# Designing a minibinder for an Aurantimonas peptidoglycan-binding domain-containing protein

Target sequence: MSPTLKERDESMDVYALQIVLGALGYCTSMDGTYGRMTTNAVSHFQEKHKLPMTGEADSRTARRIKLEIQERGRRLRSAALAAGQVA

Starting binder: MKELKEFFKLLGQLVKSAKTDVDEAKKDAKKLIDFVEKNKDVFESDDYKFVRKFVKGLKEVDKKKLSDKELMLKIEEIILEVLAEILDKVYDQ

Backbone model:
């Protein structure tokens, strides 16, 4: 099942999404309740990545979030290698 | 399930500290390791392989005598890896 998470949803899935958004630097609550802060964080992500600004975390939005996580992980790996060489 | 909820709570704490303070990040990583090992019977199932993999990664980084800068980068990398797996589970992978 591919959910769309949205305002007023309460679940462990919402909690997981909030932690993901926080790790990417978005300001949101981490309490498992999809409130206004989570809606705003998702809307900002959508605007930045040229997705429809629904404020709802559908599977298209989640796919783009995952891509961003993977891109950031690659950048961190490169930075860690550089840091080890410079020391 | 209450153990998964506590895992997410501790993960959220580590996400926040990993951005600011290496000493707090070390403490939060240790809390996560200790919690999962204390509750290993709950996290042994195939459904929680992502938890065990994450904890294994944290323990391996702790062993490597990394500089604080390298440690924080590796902790964030390990966090992002588990978050990608969690997101897959939420959205049907």
């Amino acid at each position: 099942m591919s959910p769309t998470l949205k305002e007023r949803d309460e679940s462990m899935d919402v909690y997981a999404l909030q932690i993901v958004l926080g790790a990417l630097g978005y300001c949101t609550s981490m309490d498992g309740t999809y409130g206004r802060m989570t809606t705003n964080a998702v809307s900002h992500f959508q605007e930045k990545h040229k997705l429809p600004m629904t404020g709802e975390a559908d599977s298209r939005t989640a796919r783009r979030i995952k891509l961003e996580i993977q891109e950031r992980g690659r950048r961190l790996r490169s930075a860690a290698l550089a840091a080890g060489q410079v020391a | 399930m209450k153990e998964l909820k506590e895992f997410f709570k501790l993960l959220g704490q580590l996400v926040k500290s990993a951005k600011t303070d290496v000493d707090e990040a070390k403490k939060d990583a240790k809390k996560l390791i200790d919690f999962v090992e204390k509750n290993k019977d709950v996290f042994e199932s195939d459904d929680y392989k992502f938890v065990r993999k994450f904890v294994k990664g944290l323990k391996e980084v702790d062993k490597k005598k990394l500089s604080d800068k390298e440690l924080m980068l590796k902790i964030e990398e390990i966090i992002l890896e588990v978050l990608a797996e969690i997101l897959d589970k939420v959205y049907d992978q």

All structures and binding effects described here are computed estimates, and only experiments could confirm them.

## Helices 1 and 4 of the binder

The first variant combined L11Y and E77W. Predicted affinity was about level with that of the template, the best design so far and at this point the starting binder. Tyr11 in helix 1 lay against target Ile19, as leucine had. In helix 4, Trp77 gave up glutamate's salt bridge to target Arg77 but packed against that arginine and Gly73, while binder Glu70 lost a hydrogen bond to the backbone of target Gly84. New packing may have offset the lost polar contacts, and neither replacement was kept.

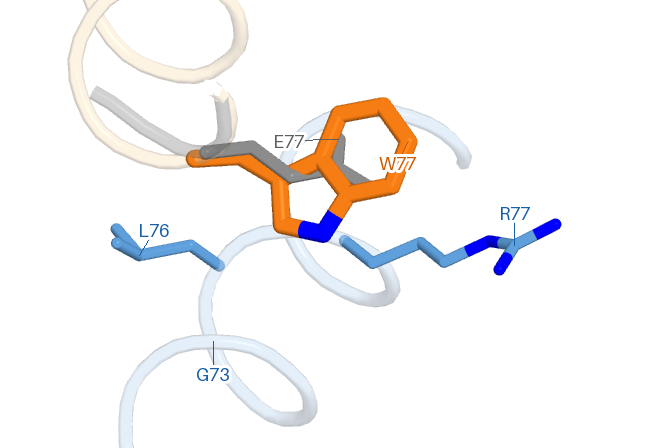
E77W beside target Gly73, Leu76 and Arg77, with the old side chain in gray, the new one in orange and target residues in blue. Dashes in these pictures mark polar contacts in a single prediction; a bond that most other predictions lack is treated as absent in the text.

K16V, in helix 1, left predicted binding essentially unchanged. Lys16 had rested against target Met30, whereas the shorter valine found no lasting partner. That contact probably contributed little, and the template stayed as it was.

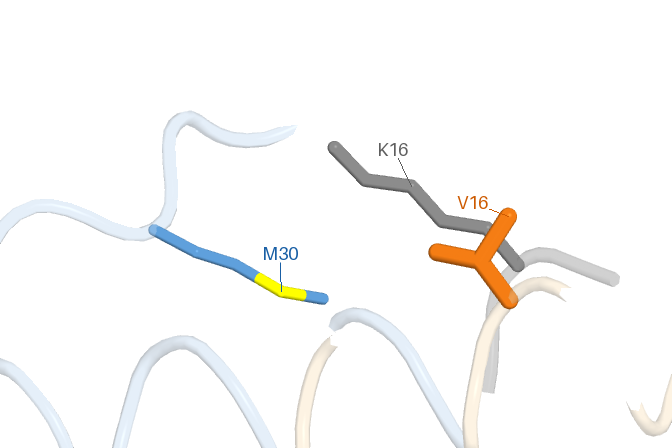
K16V with target Met30.

The replacement L4G was also computed to be neutral. Leucine only grazed target Met12 near the start of helix 1, and so did glycine, so there was apparently little to lose.

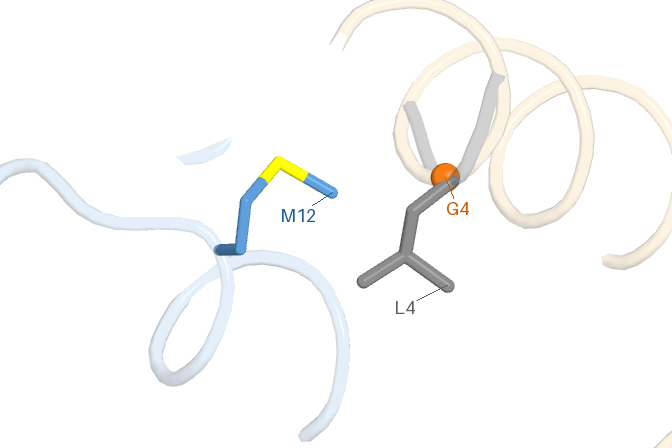
L4G with target Met12.

With E77I, predicted affinity increased. Isoleucine could not form glutamate's salt bridge, but it packed against target Leu76 as well as Arg77, and binder Glu81 took over the charge pairing with Arg77. Binder Glu70 lost its hold on target Gly84. A plausible reading is that isoleucine added nonpolar contact while a neighbor satisfied the arginine; the earlier tryptophan had gained neither the Leu76 contact nor the substitute bridge. This variant became the template.

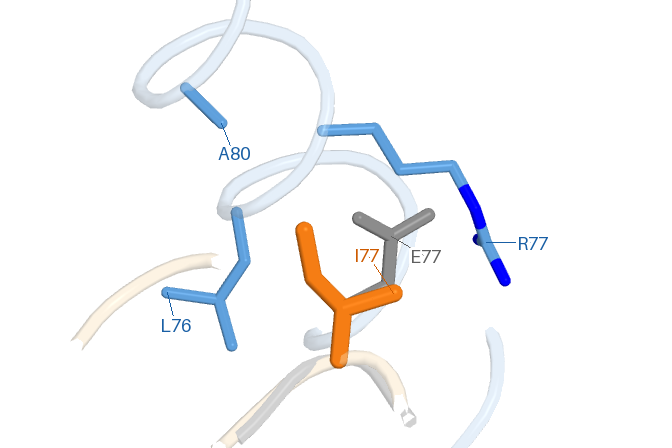
E77I among target Leu76, Arg77 and Ala80.

Pairing L4S with E76R made no appreciable difference to the prediction. Ser4 brushed target Met12, and Arg76 lay against target Leu76 just as the glutamate had. Binder Lys19 shifted its hydrogen bond from the backbone of target Ala23 to that of Gly22, losing its packing on Ala23 and its closeness to the like charge of Arg72. The charge reversal seemed tolerable but was not retained.

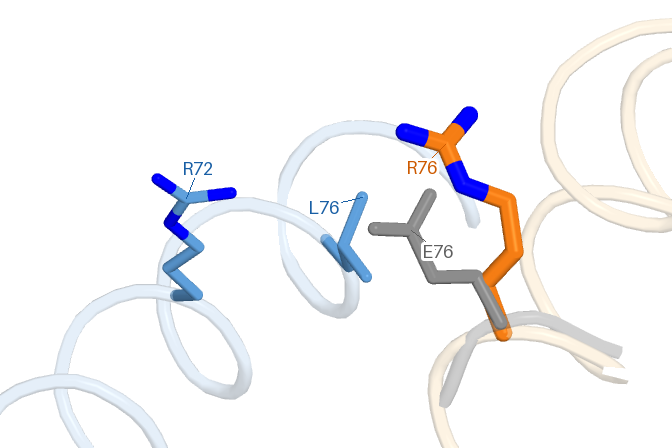
E76R with target Arg72 and Leu76.

## Position 8 and the binder's termini

The variant carrying F8L and Y91W came out behind in the prediction. Phe8 in helix 1 had spanned target Met12, Tyr15, Ala16 and Ile19, whereas leucine reached only Tyr15 and Ile19. Binder Lys9 also traded its backbone hydrogen bond to Tyr15 for packing. At the end of helix 4, Tyr91 had nestled among target Pro3, Leu5, Ala57, Ser59 and Ala62. Tryptophan extended this to Leu17 and Asp58, but exchanged a hydrogen bond to the backbone of Ala57 for one to that of Pro3. Either reduced nonpolar coverage or altered hydrogen bonding could explain the loss, and both replacements were dropped.

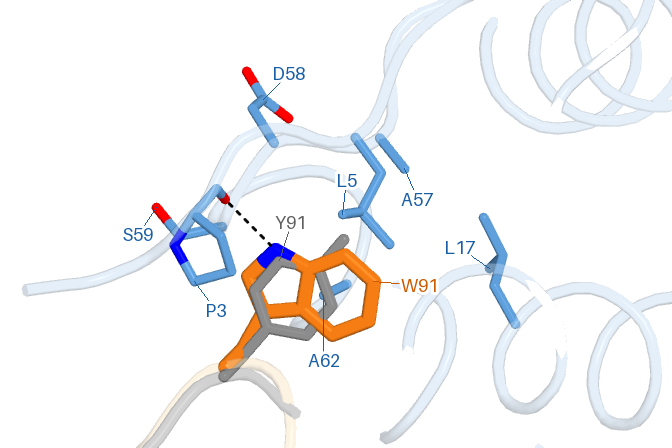
Y91W among target Pro3, Leu5, Leu17, Ala57, Asp58, Ser59 and Ala62.

Together, M1S and Q93L produced a predicted gain. Position 1 had no persistent target contact before or after. At the opposite terminus, Gln93 had been similarly unengaged, but Leu93 settled against target Ala62, Arg63 and Lys66, and binder Tyr91 added contact with Asp58. Arginine and lysine have long hydrocarbon stems that a leucine can cover. This makes Leu93 the likelier source of the gain, although neither replacement was tested alone. Both entered the template.

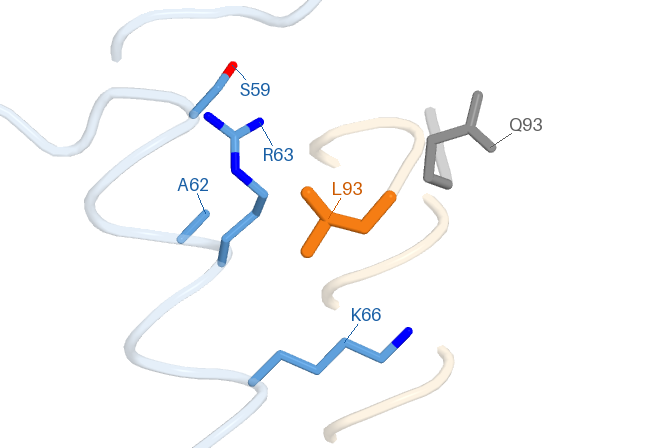
Q93L with target Ser59, Ala62, Arg63 and Lys66.

## The target's basic residues and the surface around Ile19

E76S with E81D neither raised nor lowered predicted affinity noticeably. In this template, binder Glu76 formed a salt bridge with target Arg72 and packed against Leu76; serine lost the bridge and hardly reached the leucine. Asp81, though shorter than glutamate, maintained the bridge to target Arg77. The Arg72 pairing therefore looked dispensable, and the template was unchanged.

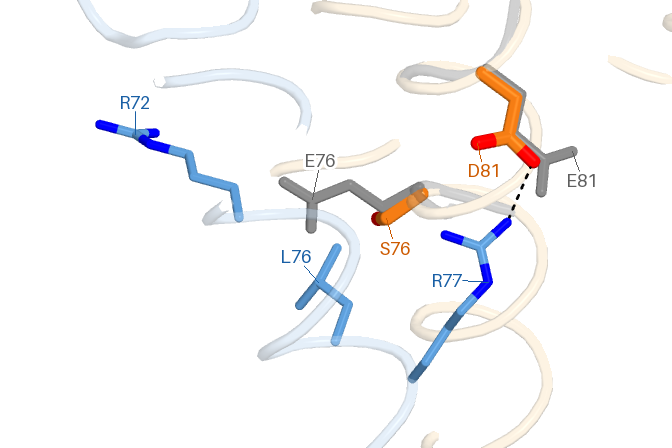
E76S and E81D with target Arg72, Leu76 and Arg77.

A variant with L4F and F8V was predicted to bind more weakly. Leu4 packed against target Met12 in the template, but phenylalanine there made no stable contact. Val8 retained target Met12 and Tyr15 while losing Ala16 and Ile19. Binder Val15 and Leu83 picked up contact with Ile19, but binder Leu11 lost it, and binder Ile86 left target Ala16. Valine was probably too small to cover this surface, though the pair alone could not establish that. The variant was discarded.

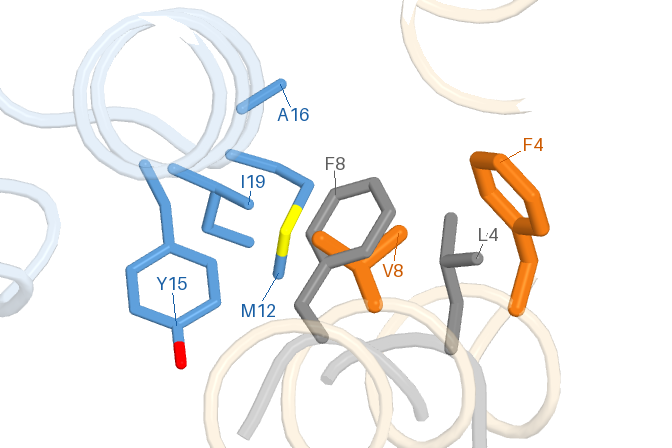
F8V and L4F with target Met12, Tyr15, Ala16 and Ile19.

For L11T with D88S, the computed effect was negligible. Threonine scarcely reached target Ile19, where leucine had packed, but binder Leu83 came into contact with it. Ser88 in helix 4 replaced aspartate's packing and salt bridge with a hydrogen bond to the same target residue, Lys66. These substitute contacts may have compensated, and neither replacement was carried forward.

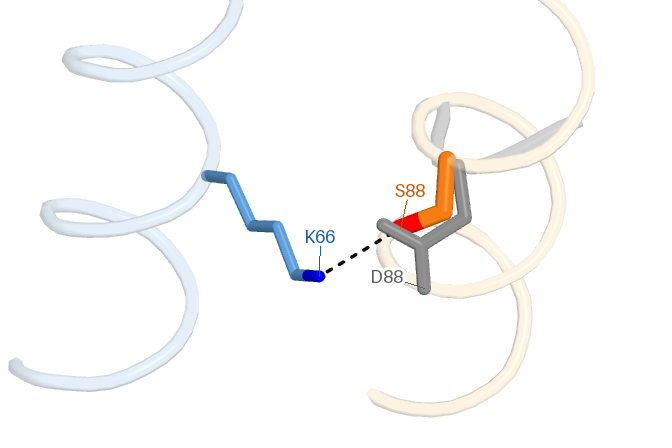
D88S with target Lys66.

D88K on its own came out even with the template in the prediction. Lys88 made no lasting target contact, so the bridge to target Lys66 vanished altogether. Elsewhere, binder Lys69 gained contact with target Ala83, and binder Leu87 lost Ala62. Exposed salt bridges often contribute little because water competes for both charges, which may have been the case here.

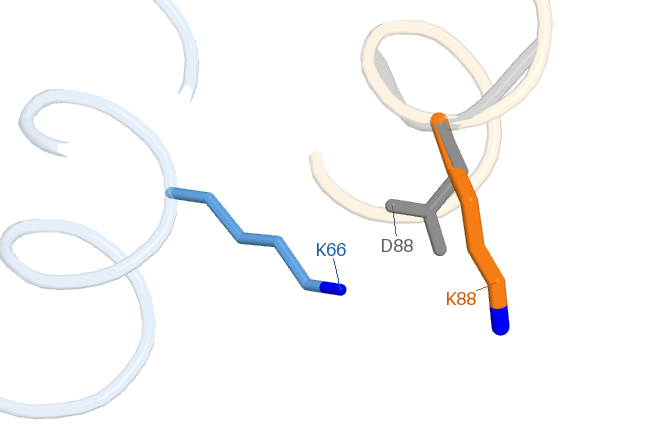
D88K with target Lys66.

## Contacts around the rim

Predicted affinity held steady with D92N. In the binder's C-terminal loop, aspartate only skimmed target Ser2, and asparagine skimmed Met1 and Ser2. With so little contact, the charge presumably had little role in binding.

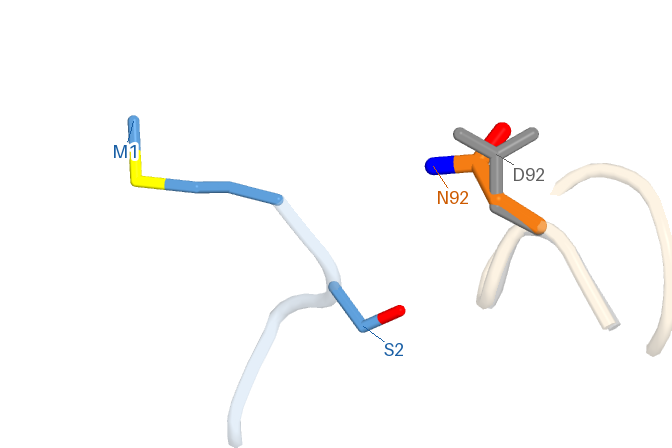
D92N near target Met1 and Ser2.

Tested alone, L4F brought no clear predicted gain or loss. Phenylalanine merely grazed target Met12, against which leucine had packed. This suggested that position 4 was permissive and pointed to F8V as the main cause of the predicted loss when the two were combined.

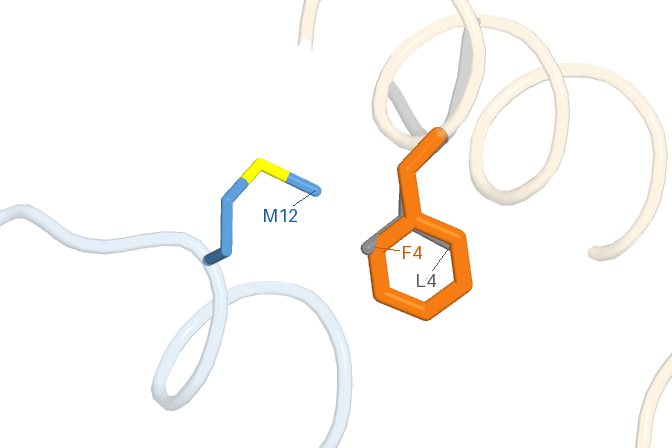
L4F with target Met12.

The single replacement E81D was computed to be neutral. Both acids formed the salt bridge with target Arg77, whose flexible side chain could probably accommodate the difference in length.

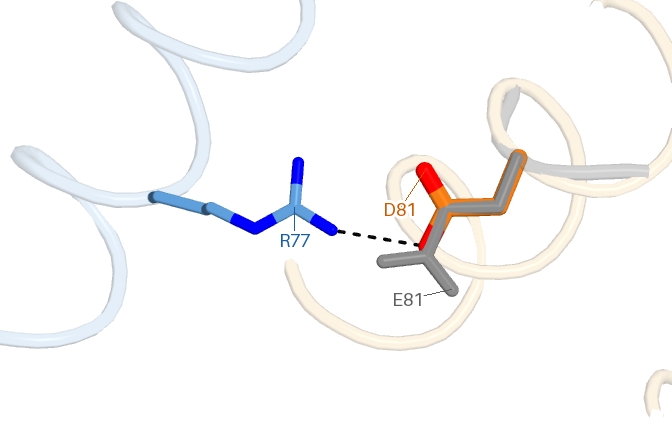
E81D with target Arg77.

E76M was predicted to bind about as tightly as the template. Methionine preserved the packing against target Leu76 but could not pair with Arg72. As with serine, losing that bridge had no evident cost, and a nonpolar side chain offered no evident benefit.

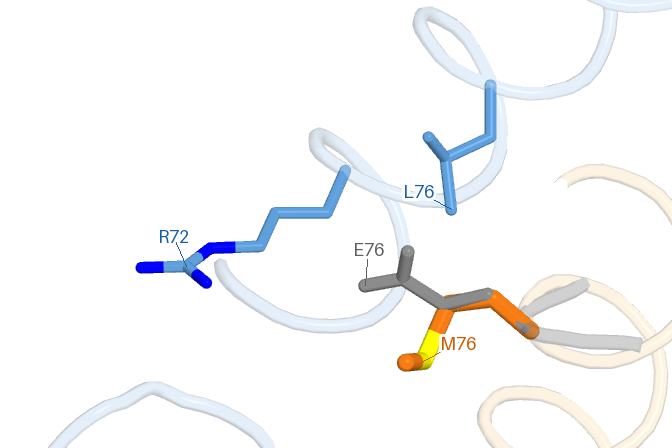
E76M with target Arg72 and Leu76.

Shortening a helix 1 lysine with K19A hardly moved the prediction. Lys19 had donated a hydrogen bond to the backbone of target Gly22 and lain against Ala23, and alanine did neither. Fixing a flexible lysine in place costs entropy, which may have canceled the value of those contacts. None of these rim replacements entered the template.

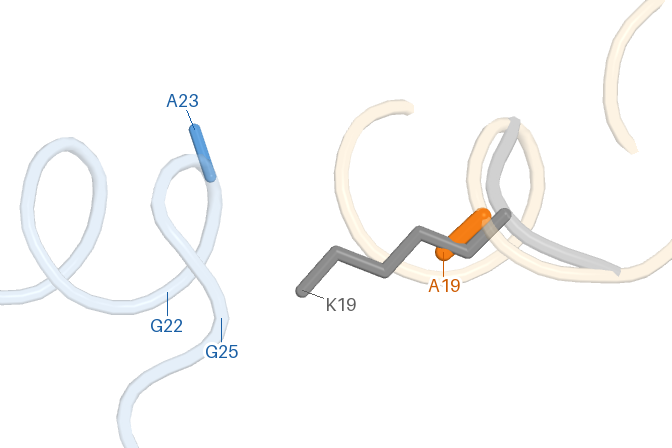
K19A near target Gly22, Ala23 and Gly25.

## Binder positions 5, 88 and 91

The combination of K5Y and Y91L was computed to be unfavorable. Tyr5 in helix 1 kept lysine's contact with target Met12 and added Tyr15. Leu91 retained the main-chain hydrogen bond to target Ser2 but packed only against Asp13. It lost tyrosine's contacts with target Pro3, Leu5, Ala57, Asp58, Ser59 and Ala62, including the hydrogen bond to the backbone of Ala57. Leucine has neither the reach nor the hydroxyl of tyrosine, so a vacated pocket was the likely explanation. The template was retained.

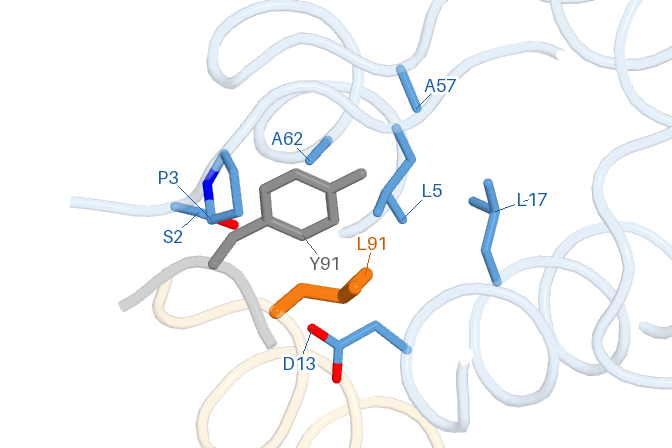
Y91L with target Ser2, Pro3, Leu5, Asp13, Leu17, Ala57 and Ala62.

K5Y by itself left predicted affinity much as it was. Tyrosine again touched target Tyr15 as well as Met12, while binder Glu76 lost its bridge to target Arg72. The replacement was not adopted, but its neutrality implicated Y91L in the preceding loss.

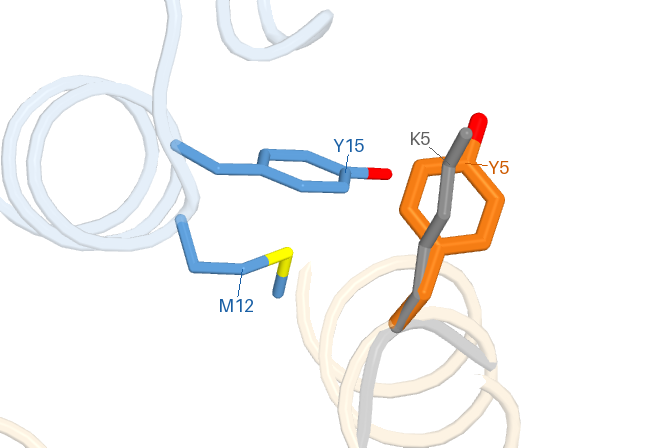
K5Y with target Met12 and Tyr15.

K5S with D88G also matched the template in the prediction. Serine still contacted target Met12, whereas glycine gave up aspartate's salt bridge and only brushed target Lys66. Binder Ile86 lost contact with target Ala16. Neither position appeared to need its original charge, and the template stood.

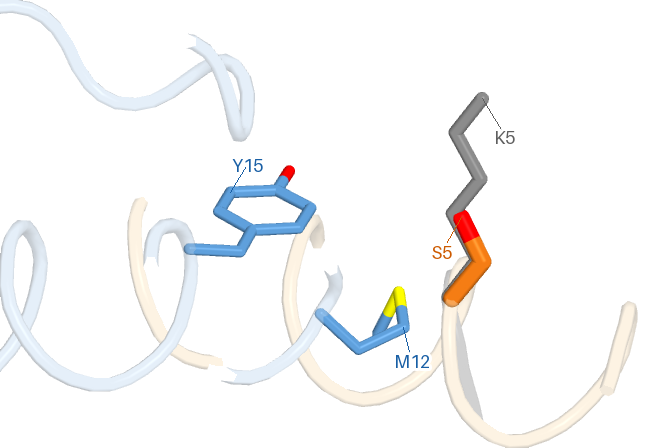
K5S with target Met12 and Tyr15.

## The whole interface

The best design carried M1S, E77I and Q93L. It was predicted to bind more tightly than the starting binder, with a confidently modelled interface.

Final binder: SKELKEFFKLLGQLVKSAKTDVDEAKKDAKKLIDFVEKNKDVFESDDYKFVRKFVKGLKEVDKKKLSDKELMLKIEIIILEVLAEILDKVYDL

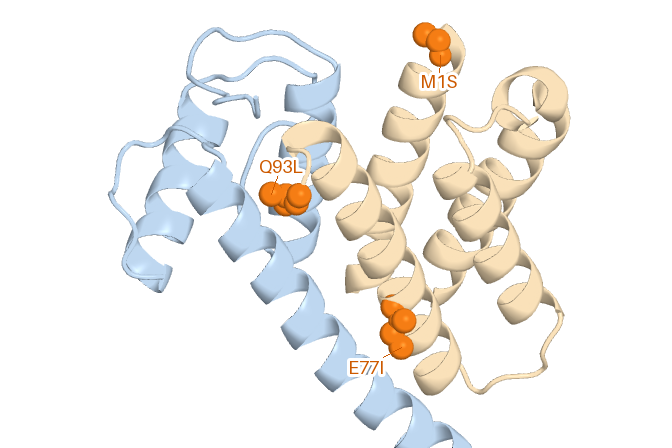
The final complex, with the target in pale blue, the binder in pale orange and side chains that differ from the start as orange spheres.

The predictions favored two aromatic anchors on the binder: Phe8 across target Met12, Tyr15, Ala16 and Ile19, and Tyr91 in the pocket around target Pro3, Leu5 and Ala57, hydrogen bonded to the Ala57 backbone. Smaller aliphatic residues at either position are best avoided, since every variant containing one came out behind. Tryptophan at 91 remained unresolved because it was tested only alongside F8L.

Along helix 4, the predictions favored isoleucine at 77 against target Leu76 and Arg77, with an acid at binder position 81 to pair with the arginine. They probably also favored leucine at 93 over target Ala62, Arg63 and Lys66. Binder Leu73, Leu80, Leu83 and Leu87 supplied further nonpolar packing but were never varied.

Binder positions 4, 5, 11, 16, 19, 76, 88 and 92 tolerated the replacements tried, and the salt bridges to target Arg72 and Lys66 appeared optional. Overall, the predictions favored keeping the aromatic anchors and adding well-fitted nonpolar contact along helix 4 and its tail over adjusting charges at the rim.